An isoleucine on a β-strand, its backbone open to hydrogen bonding, marks the binding site on the MTTase N-terminal domain of tRNA-2-methylthio-N(6)-dimethylallyladenosine synthase from Carboxydothermus hydrogenoformans. Helices and loops surround it with a mix of nonpolar and charged side chains. The binder is a nanobody (VHH) of 119 residues. Every structure and binding outcome here is a prediction from a modelled interface, not a measurement.

Target sequence: KSYYIITHGCQMNVHDSETIAGILESMGFVPSPEEKTADLIIINTCSVRETAENKVFTKIGELKKLKRENPDLVIGVGGCIPQQEKVAKRLLERFPHLDFIFGTHNLPELPKILERVFE

Starting design: QVQLQESGGGLVQPGGSLRLSCAASGFTFPPFNMYWVRQAPEKGLEWVSTILRAGVNIYYKDSVKGRFTVSRDNAKNTLYLQMNSLKPEDAAQYYCATDDVSRDNREYRGQGTQVTVSS

Computed backbone of the complex, before any changes:
């Protein structure tokens, strides 16, 4: 089981990505050198600018091809962007290939989500 | 082929409760996110609730928050909608739905079940 974290910047993202990686590695995941070979991709987001949000949406859309080629690929979005309920609803409407979403306030739910997805 | 079958609708007084079920077949539950939509006479389809494949990420239309509870039992391939404190504006044909991400996000929707709320 391998993971890849895509980090989109704001001041908290490096620390949050390190925390996410620590959780994943405690569950037995290993880092993947690239997106296309990962079993799990997490897009870790935080943005107060429209252009950064558009980049995240574009990246989520690009990952659809990987999921078509590997239907077992698990894709999640976390961080500041999905913490806003209106944005989370838009993400799910636009990108039904997303497997889970988590905000900064419910990062502790990530192990439960992953256990259910990979079982 | 994906098949969805709703049940549990009926006639109820305002303030009453109903539990809708959606039985899914023709695909491996749980890899799909599921959602409930409804349609009242002379109105378009209205989103009600979404639950992601792991059963942890759950979102509701504002007007039903606190009254409706969506859940899923992946072992039984079944999606549920518990509707409490029903109001006349909740009267509609209710559909469960999913998107098949392996087939370019094709939406699948059941035939629906009627909920009628009358005094």
């Amino acid at each position: 089981k391998s993971y890849y974290i895509i980090t989109h910047g704001c001041q908290m993202n490096v620390h949050d990505s390190e925390t996410i990686a620590g959780i994943l590695e405690s569950m037995g995941f290993v880092p993947s050198p690239e997106e296309k070979t990962a079993d799990l991709i997490i897009i870790n987001t935080c943005s107060v600018r429209e252009t950064a949000e558009n980049k995240v949406f574009t990246k989520i859309g690009e990952l659809k091809k990987l999921k078509r080629e590997n239907p077992d690929l698990v894709i999640g979005v976390g961080g500041c962007i999905p913490q806003q309920e209106k944005v989370a609803k838009r993400l799910l409407e636009r990108f039904p290939h997303l497997d889970f979403i988590f905000g900064t306030h419910n990062l502790p739910e990530l192990p439960k989500i992953l256990e259910r997805v990979f079982e | 082929q994906v098949q969805l079958q709703e049940s549990g609708g009926g006639l109820v007084q305002p303030g009453g409760s109903l539990r809708l079920s959606c039985a899914a077949s023709g695909f491996t539950f749980p890899p799909f996110n599921m959602y409930w939509v409804r349609q009242a006479p002379e109105k378009g389809l209205e989103w009600v609730s979404t639950i992601l494949r792991a059963g942890v990420n759950i979102y509701y239309k504002d007007s039903v928050k606190g009254r409706f509870t969506v859940s899923r039992d992946n072992a039984k391939n079944t999606l549920y909608l518990q509707m409490n404190s029903l109001k006349p504006e909740d009267a509609a044909q209710y559909y469960c739905a999913t998107d098949d991400v392996s087939r370019d996000n094709r939406e699948y929707r059941g035939q629906g079940t009627q909920v009628t709320v009358s005094s």

Numbering runs sequentially along each chain and follows no antibody scheme. In the starting model, binder N57 in CDR2 hydrogen-bonds to the backbone of that isoleucine, target I101, while neighbouring binder residues cover target L92, F100 and I113. CDR3 lies against target P96 and H97, and the framework forms salt bridges with target E85 and K89. Each trial makes one edit to the parent, the best design so far.

## Trial 1: V101P

In terms of predicted binding, V101P is a step backward from the parent. The CDR3 valine rests against target P96 and H97, whereas proline keeps H97 and trades P96 for target K67. Proline also restricts the backbone and removes its amide hydrogen, so either the lost contact or an altered loop shape could account for the decline. Valine stays.

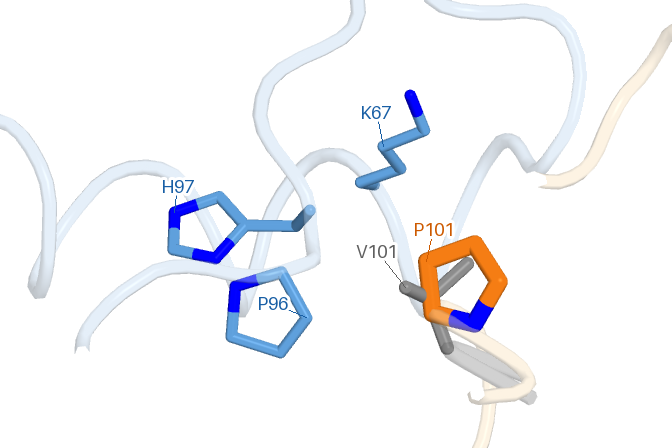
Close-up of V101P, with the old side chain in gray, the new one in orange, and target K67, P96 and H97 in blue. Dashes in these pictures mark polar contacts in a single prediction; a bond that most other predictions lack is treated as absent in the text.

## Trial 2: S102V

Against the target, the S102V variant is predicted to perform better than the parent. Serine at this CDR3 position has no lasting contact, but valine reaches target P71. The nonpolar ring of a proline suits valine's methyl groups, and this small hydrophobic contact probably supplies the gain. S102V is carried forward.

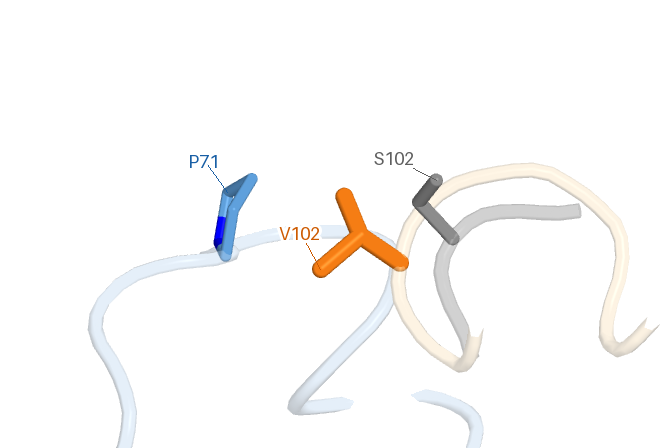
Close-up of S102V beside target P71.

## Trial 3: F29N

Following F29N, the modelled complex shows severely impaired binding. Binder F29, in CDR1, makes no consistent contact with the target, yet the asparagine variant cannot be placed on the site reliably. A phenylalanine here commonly tucks into the nanobody's own core, so a small polar replacement may leave the loop unsupported. The edit is dropped.

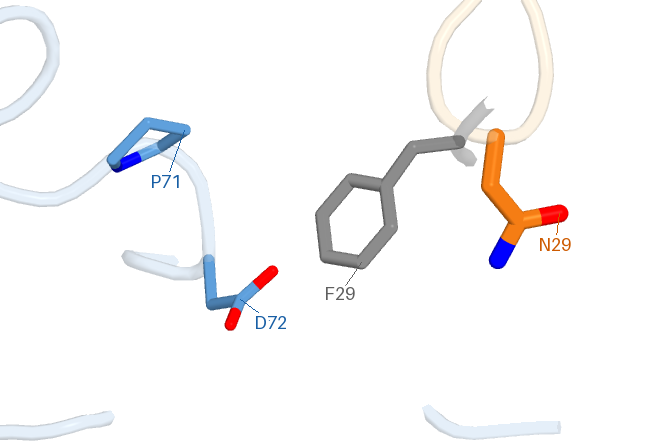
Close-up of F29N with target P71 and D72.

## Trial 4: V102L

The V102L variant, set against the parent, is a weaker predicted binder. Leucine keeps the CDR3 contact with target P71 and extends to target K67. Elsewhere, binder A54, V56 and Y59 lose contact with target I113, K112 and I101, respectively. The longer side chain may shift the whole binder, gaining reach in CDR3 at the expense of CDR2. Valine is retained.

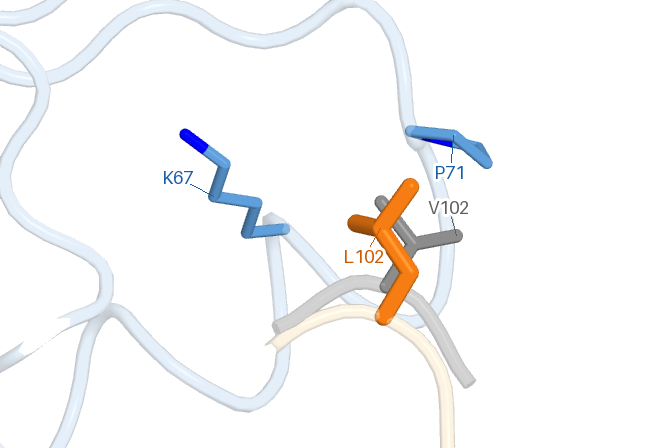
Close-up of V102L with target K67 and P71.

## Trial 5: F29Y

In terms of computed binding, F29Y is a large step backward from the parent. Tyrosine adds only a hydroxyl to a CDR1 ring that has no steady target partner, but the model no longer settles on a dependable complex. Interface contacts do not explain this. Together with F29N, it suggests an internal site that tolerates polar groups poorly. F29 stays.

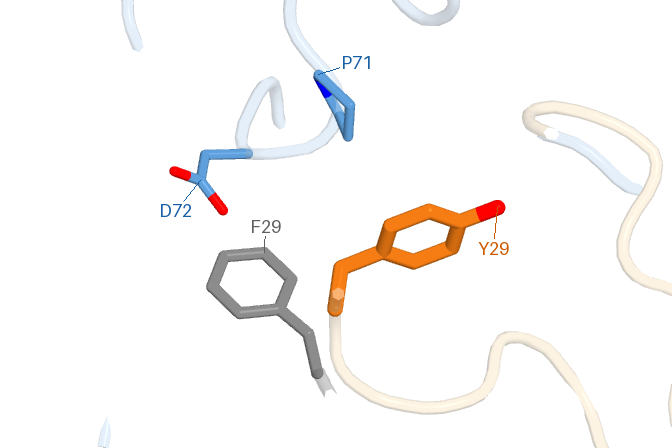
Close-up of F29Y with target P71 and D72.

## Trial 6: R53E

Against the target, the R53E variant is expected to perform far worse than the parent. The CDR2 arginine forms a salt bridge with target D99 and lies against target V117, although it also sits near the like charge of target K67. With glutamate, no credible bound arrangement emerges. Any attraction to K67 is probably outweighed by turning the salt bridge into a repulsion between acids. Arginine is kept.

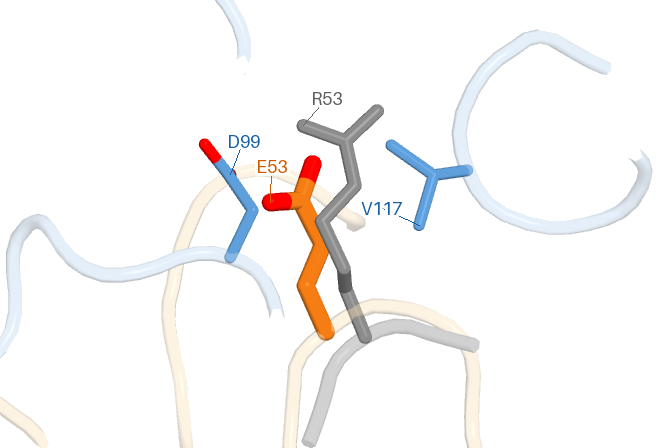
Close-up of R53E with target D99 and V117.

## Trial 7: D99H

Following D99H in the binder's CDR3, the complex shows improved predicted binding. Histidine rests on target P96, as aspartate does, and binder V101 gains a contact with target K67. A largely neutral aromatic ring is plausibly a better partner for proline than a carboxylate, which is costly to shield from water. D99H joins S102V in the parent.

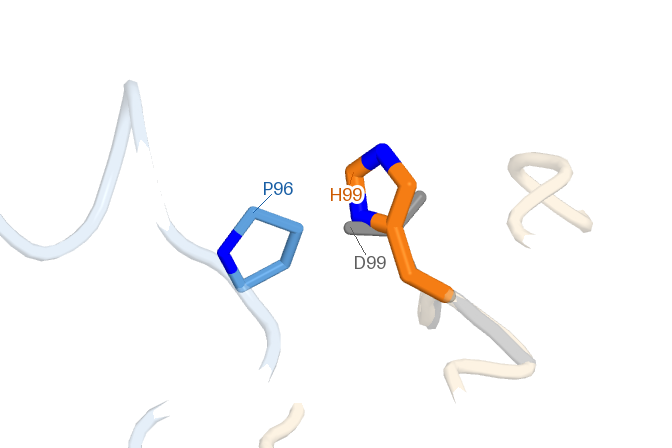
Close-up of binder edit D99H beside target P96.

## Trial 8: A54W

The A54W variant, set against the parent, is a much weaker binder in the model. The CDR2 alanine fits against target I113 and R116 on a helix, and its backbone hydrogen-bonds to R116. The tryptophan variant has no well-defined position on the target. Such a close approach probably leaves too little room for an indole ring, and alanine remains.

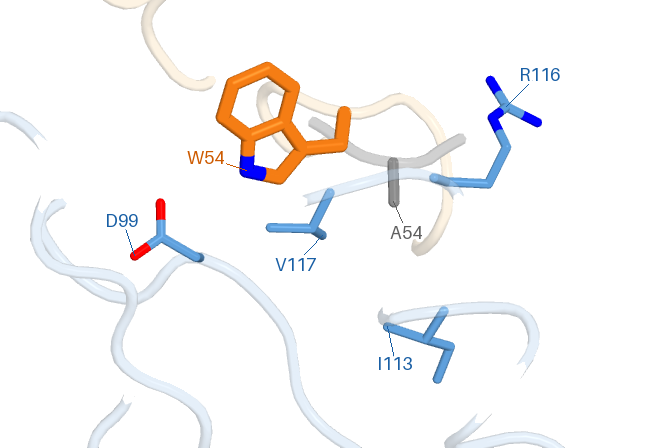
Close-up of A54W with target D99, I113, R116 and V117.

## Trial 9: N57G

For predicted binding, N57G is a major setback relative to the parent. The CDR2 asparagine both lies against target I101 and hydrogen-bonds to its backbone. Glycine removes the side chain and adds flexibility, and the binder's placement becomes uncertain. The likely cost is the loss of a polar anchor on the strand. The parent is unchanged.

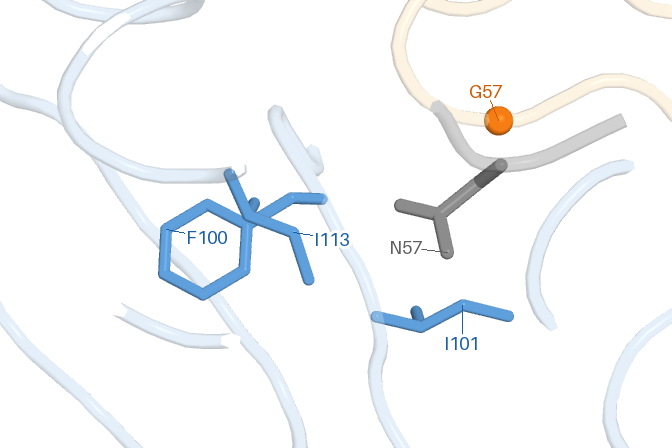
Close-up of N57G with target F100, I101 and I113.

## Trial 10: N57W

Against the target, the N57W variant is computed to perform far worse than the parent. Tryptophan offers much more surface than asparagine, but the model finds no convincing way to dock the variant. Its bulky ring probably cannot reproduce the compact amide's hydrogen bond to target I101 and may crowd the strand. Asparagine stays.

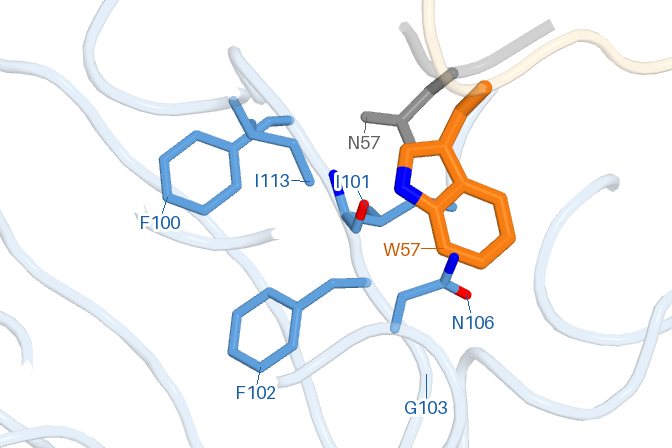
Close-up of N57W with target residues including F100, I101, F102 and I113.

## Trial 11: V102T

Following V102T, the complex shows essentially unchanged predicted binding. Threonine preserves the contact with target P71. Nearby in CDR3, D104 gains a salt bridge with target K64, N105 moves from K64 to target P96, and binder V101 loses P96. Threonine shares valine's compact, β-branched shape, which serine and leucine lack, so shape may matter more here than hydrophobicity alone. The parent keeps valine.

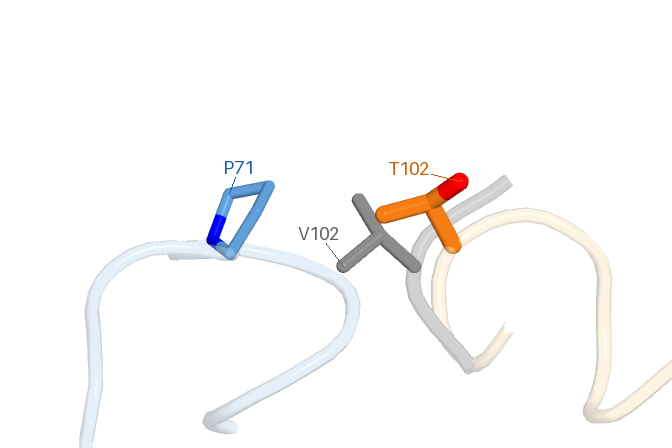
Close-up of V102T beside target P71.

## Trial 12: G55E

The G55E variant, compared with the parent, is a far weaker predicted binder. The CDR2 glycine only grazes target R116, and glutamate finds no stable partner despite that nearby positive charge. The contacts say little about so large a loss. Glycine may allow a turn conformation that is strained for residues with side chains. The edit is not kept.

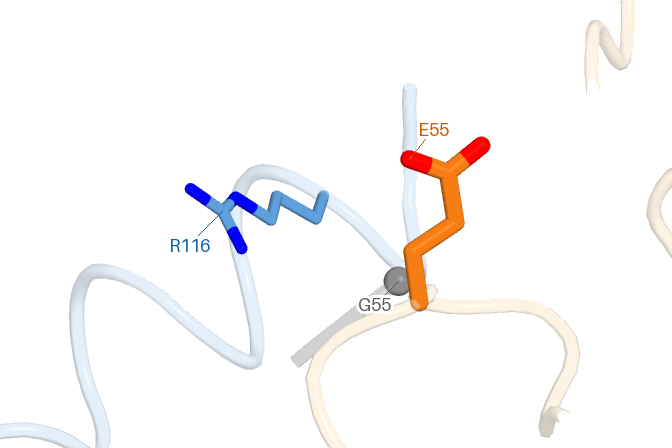
Close-up of G55E with target R116.

## Trial 13: N57L

In terms of modelled binding, N57L falls far behind the parent. Leucine is close to asparagine in size, but its side chain cannot hydrogen-bond to the backbone of target I101, and the variant yields no trustworthy complex. With glycine and tryptophan also faring badly, this points to the amide itself as the feature that CDR2 needs here. N57 is retained.

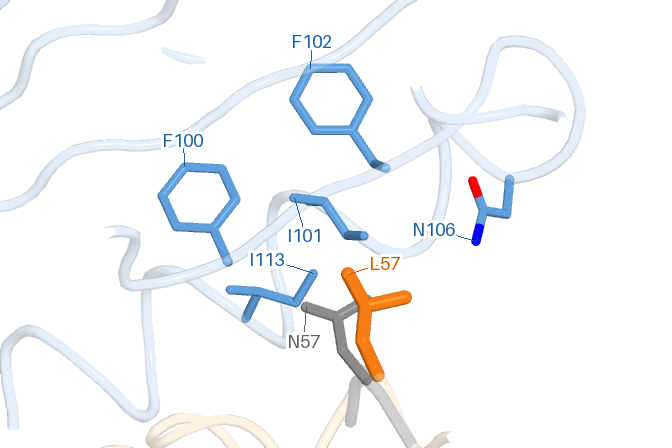
Close-up of N57L, with the variant laid onto the earlier design's pose, showing target F100, I101, F102, N106 and I113.

## Trial 14: P30M

Against the target, the P30M variant is predicted to perform on par with the parent. The CDR1 proline brushes target P71, while methionine makes similarly faint contact with target R116 and V117. Binder V56, V101 and N105 lose contact with target R116, K67 and K64, respectively, at no evident net cost. The position appears peripheral, and proline stays.

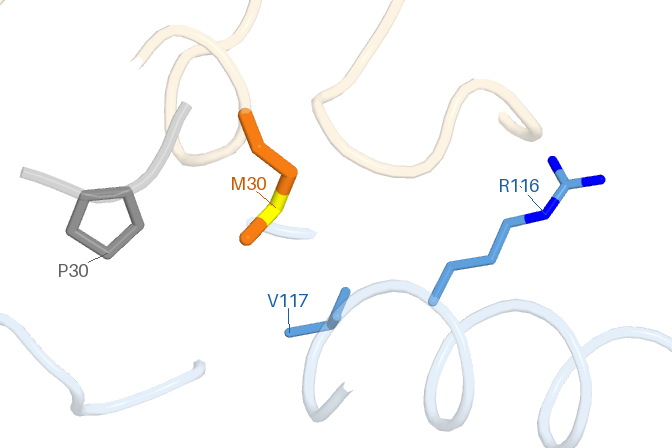
Close-up of P30M, with the old binder laid onto the new pose, showing target R116 and V117.

## Trial 15: G55R

Following G55R, the complex shows sharply impaired binding in the model. Where glycine only skims target R116, arginine forms a salt bridge with target E119. However, binder R53 and A54 no longer fit snugly against target D99 and R116, respectively, and framework D62 loses its salt bridge with target K89. Since both charges fare badly at position 55, a side chain there probably distorts the CDR2 turn. Glycine is kept.

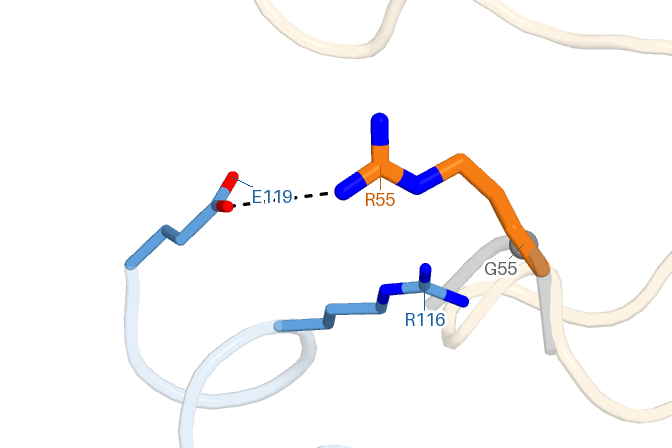
Close-up of G55R with target R116 and E119.

## Trial 16: P31K

The P31K variant, set against the parent, is a stronger predicted binder. Proline at this CDR1 position has no persistent partner, whereas lysine forms a salt bridge with D72 in a target loop. The same contacts of binder V56, V101 and N105 that lapse with P30M also lapse here. The new charge pair is the likeliest source of the gain, though freeing the backbone from proline may contribute. P31K is carried forward.

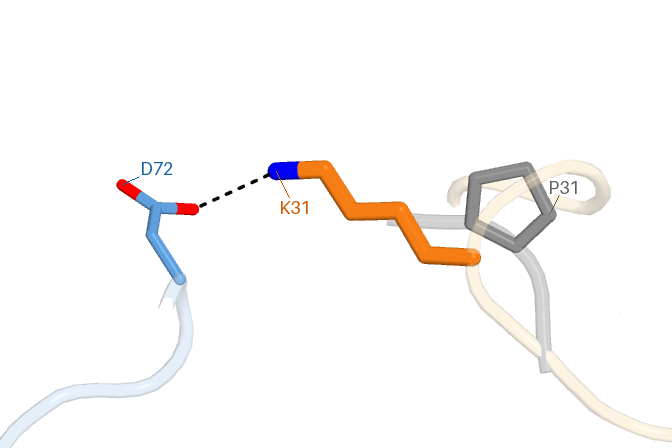
Close-up of P31K beside target D72.

## Trial 17: P30R

In terms of predicted binding, P30R is neither a gain nor a loss relative to the parent. Binder P30 has no regular target contact in this parent, and arginine only just reaches target V117 and E119, without forming a salt bridge. As with methionine, the side chain seems too far toward the rim to matter. Proline is retained.

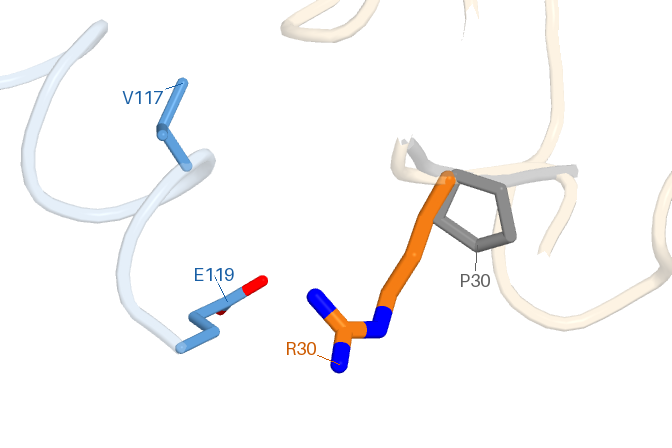
Close-up of P30R with target V117 and E119.

## The final design

The best design of the series is P31K/D99H/S102V. It is predicted to bind far better than the starting design, and its interface is modelled with confidence.

Final sequence: QVQLQESGGGLVQPGGSLRLSCAASGFTFPKFNMYWVRQAPEKGLEWVSTILRAGVNIYYKDSVKGRFTVSRDNAKNTLYLQMNSLKPEDAAQYYCATHDVVRDNREYRGQGTQVTVSS

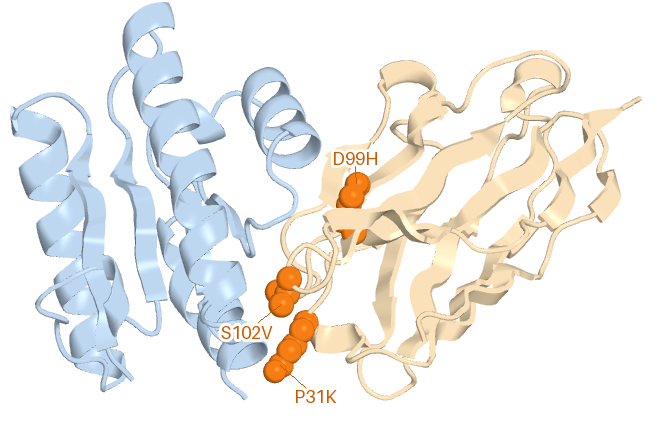
The whole final complex, with the target in pale blue, the binder in pale orange, and the side chains that differ from the start as orange spheres.

## What this target wants from a binder

The predictions favor a closely fitted CDR2 at the core of the interface. It calls for asparagine at 57 to hydrogen-bond with the backbone of target I101, arginine at 53 to pair with target D99, a small residue at 54 against target I113 and R116, and glycine at 55. Around these, binder L52, V56 and Y59 cover nonpolar target surface, binder N33 bonds to the backbone of target L98, and framework W47, Y60, D62 and K65 engage the target helix bearing E85 and K89. These supporting positions are not varied, so their preferences remain untested.

Toward the edges, the predictions favor lysine at binder position 31 opposite target D72, histidine at 99 and valine at 101 against target P96, and a compact β-branched residue, valine or threonine, at 102 against target P71. Binder position 30 accepts methionine or arginine without benefit, while position 29 is best left as phenylalanine, probably to support CDR1.

The edits to avoid in the binder are an acid at 53, bulk at 54, a charged side chain at 55, loss of the amide at 57, a polar group at 29, proline at 101 and leucine at 102. A new contact, even a salt bridge, is not expected to strengthen binding when it comes at the expense of the CDR2 fit.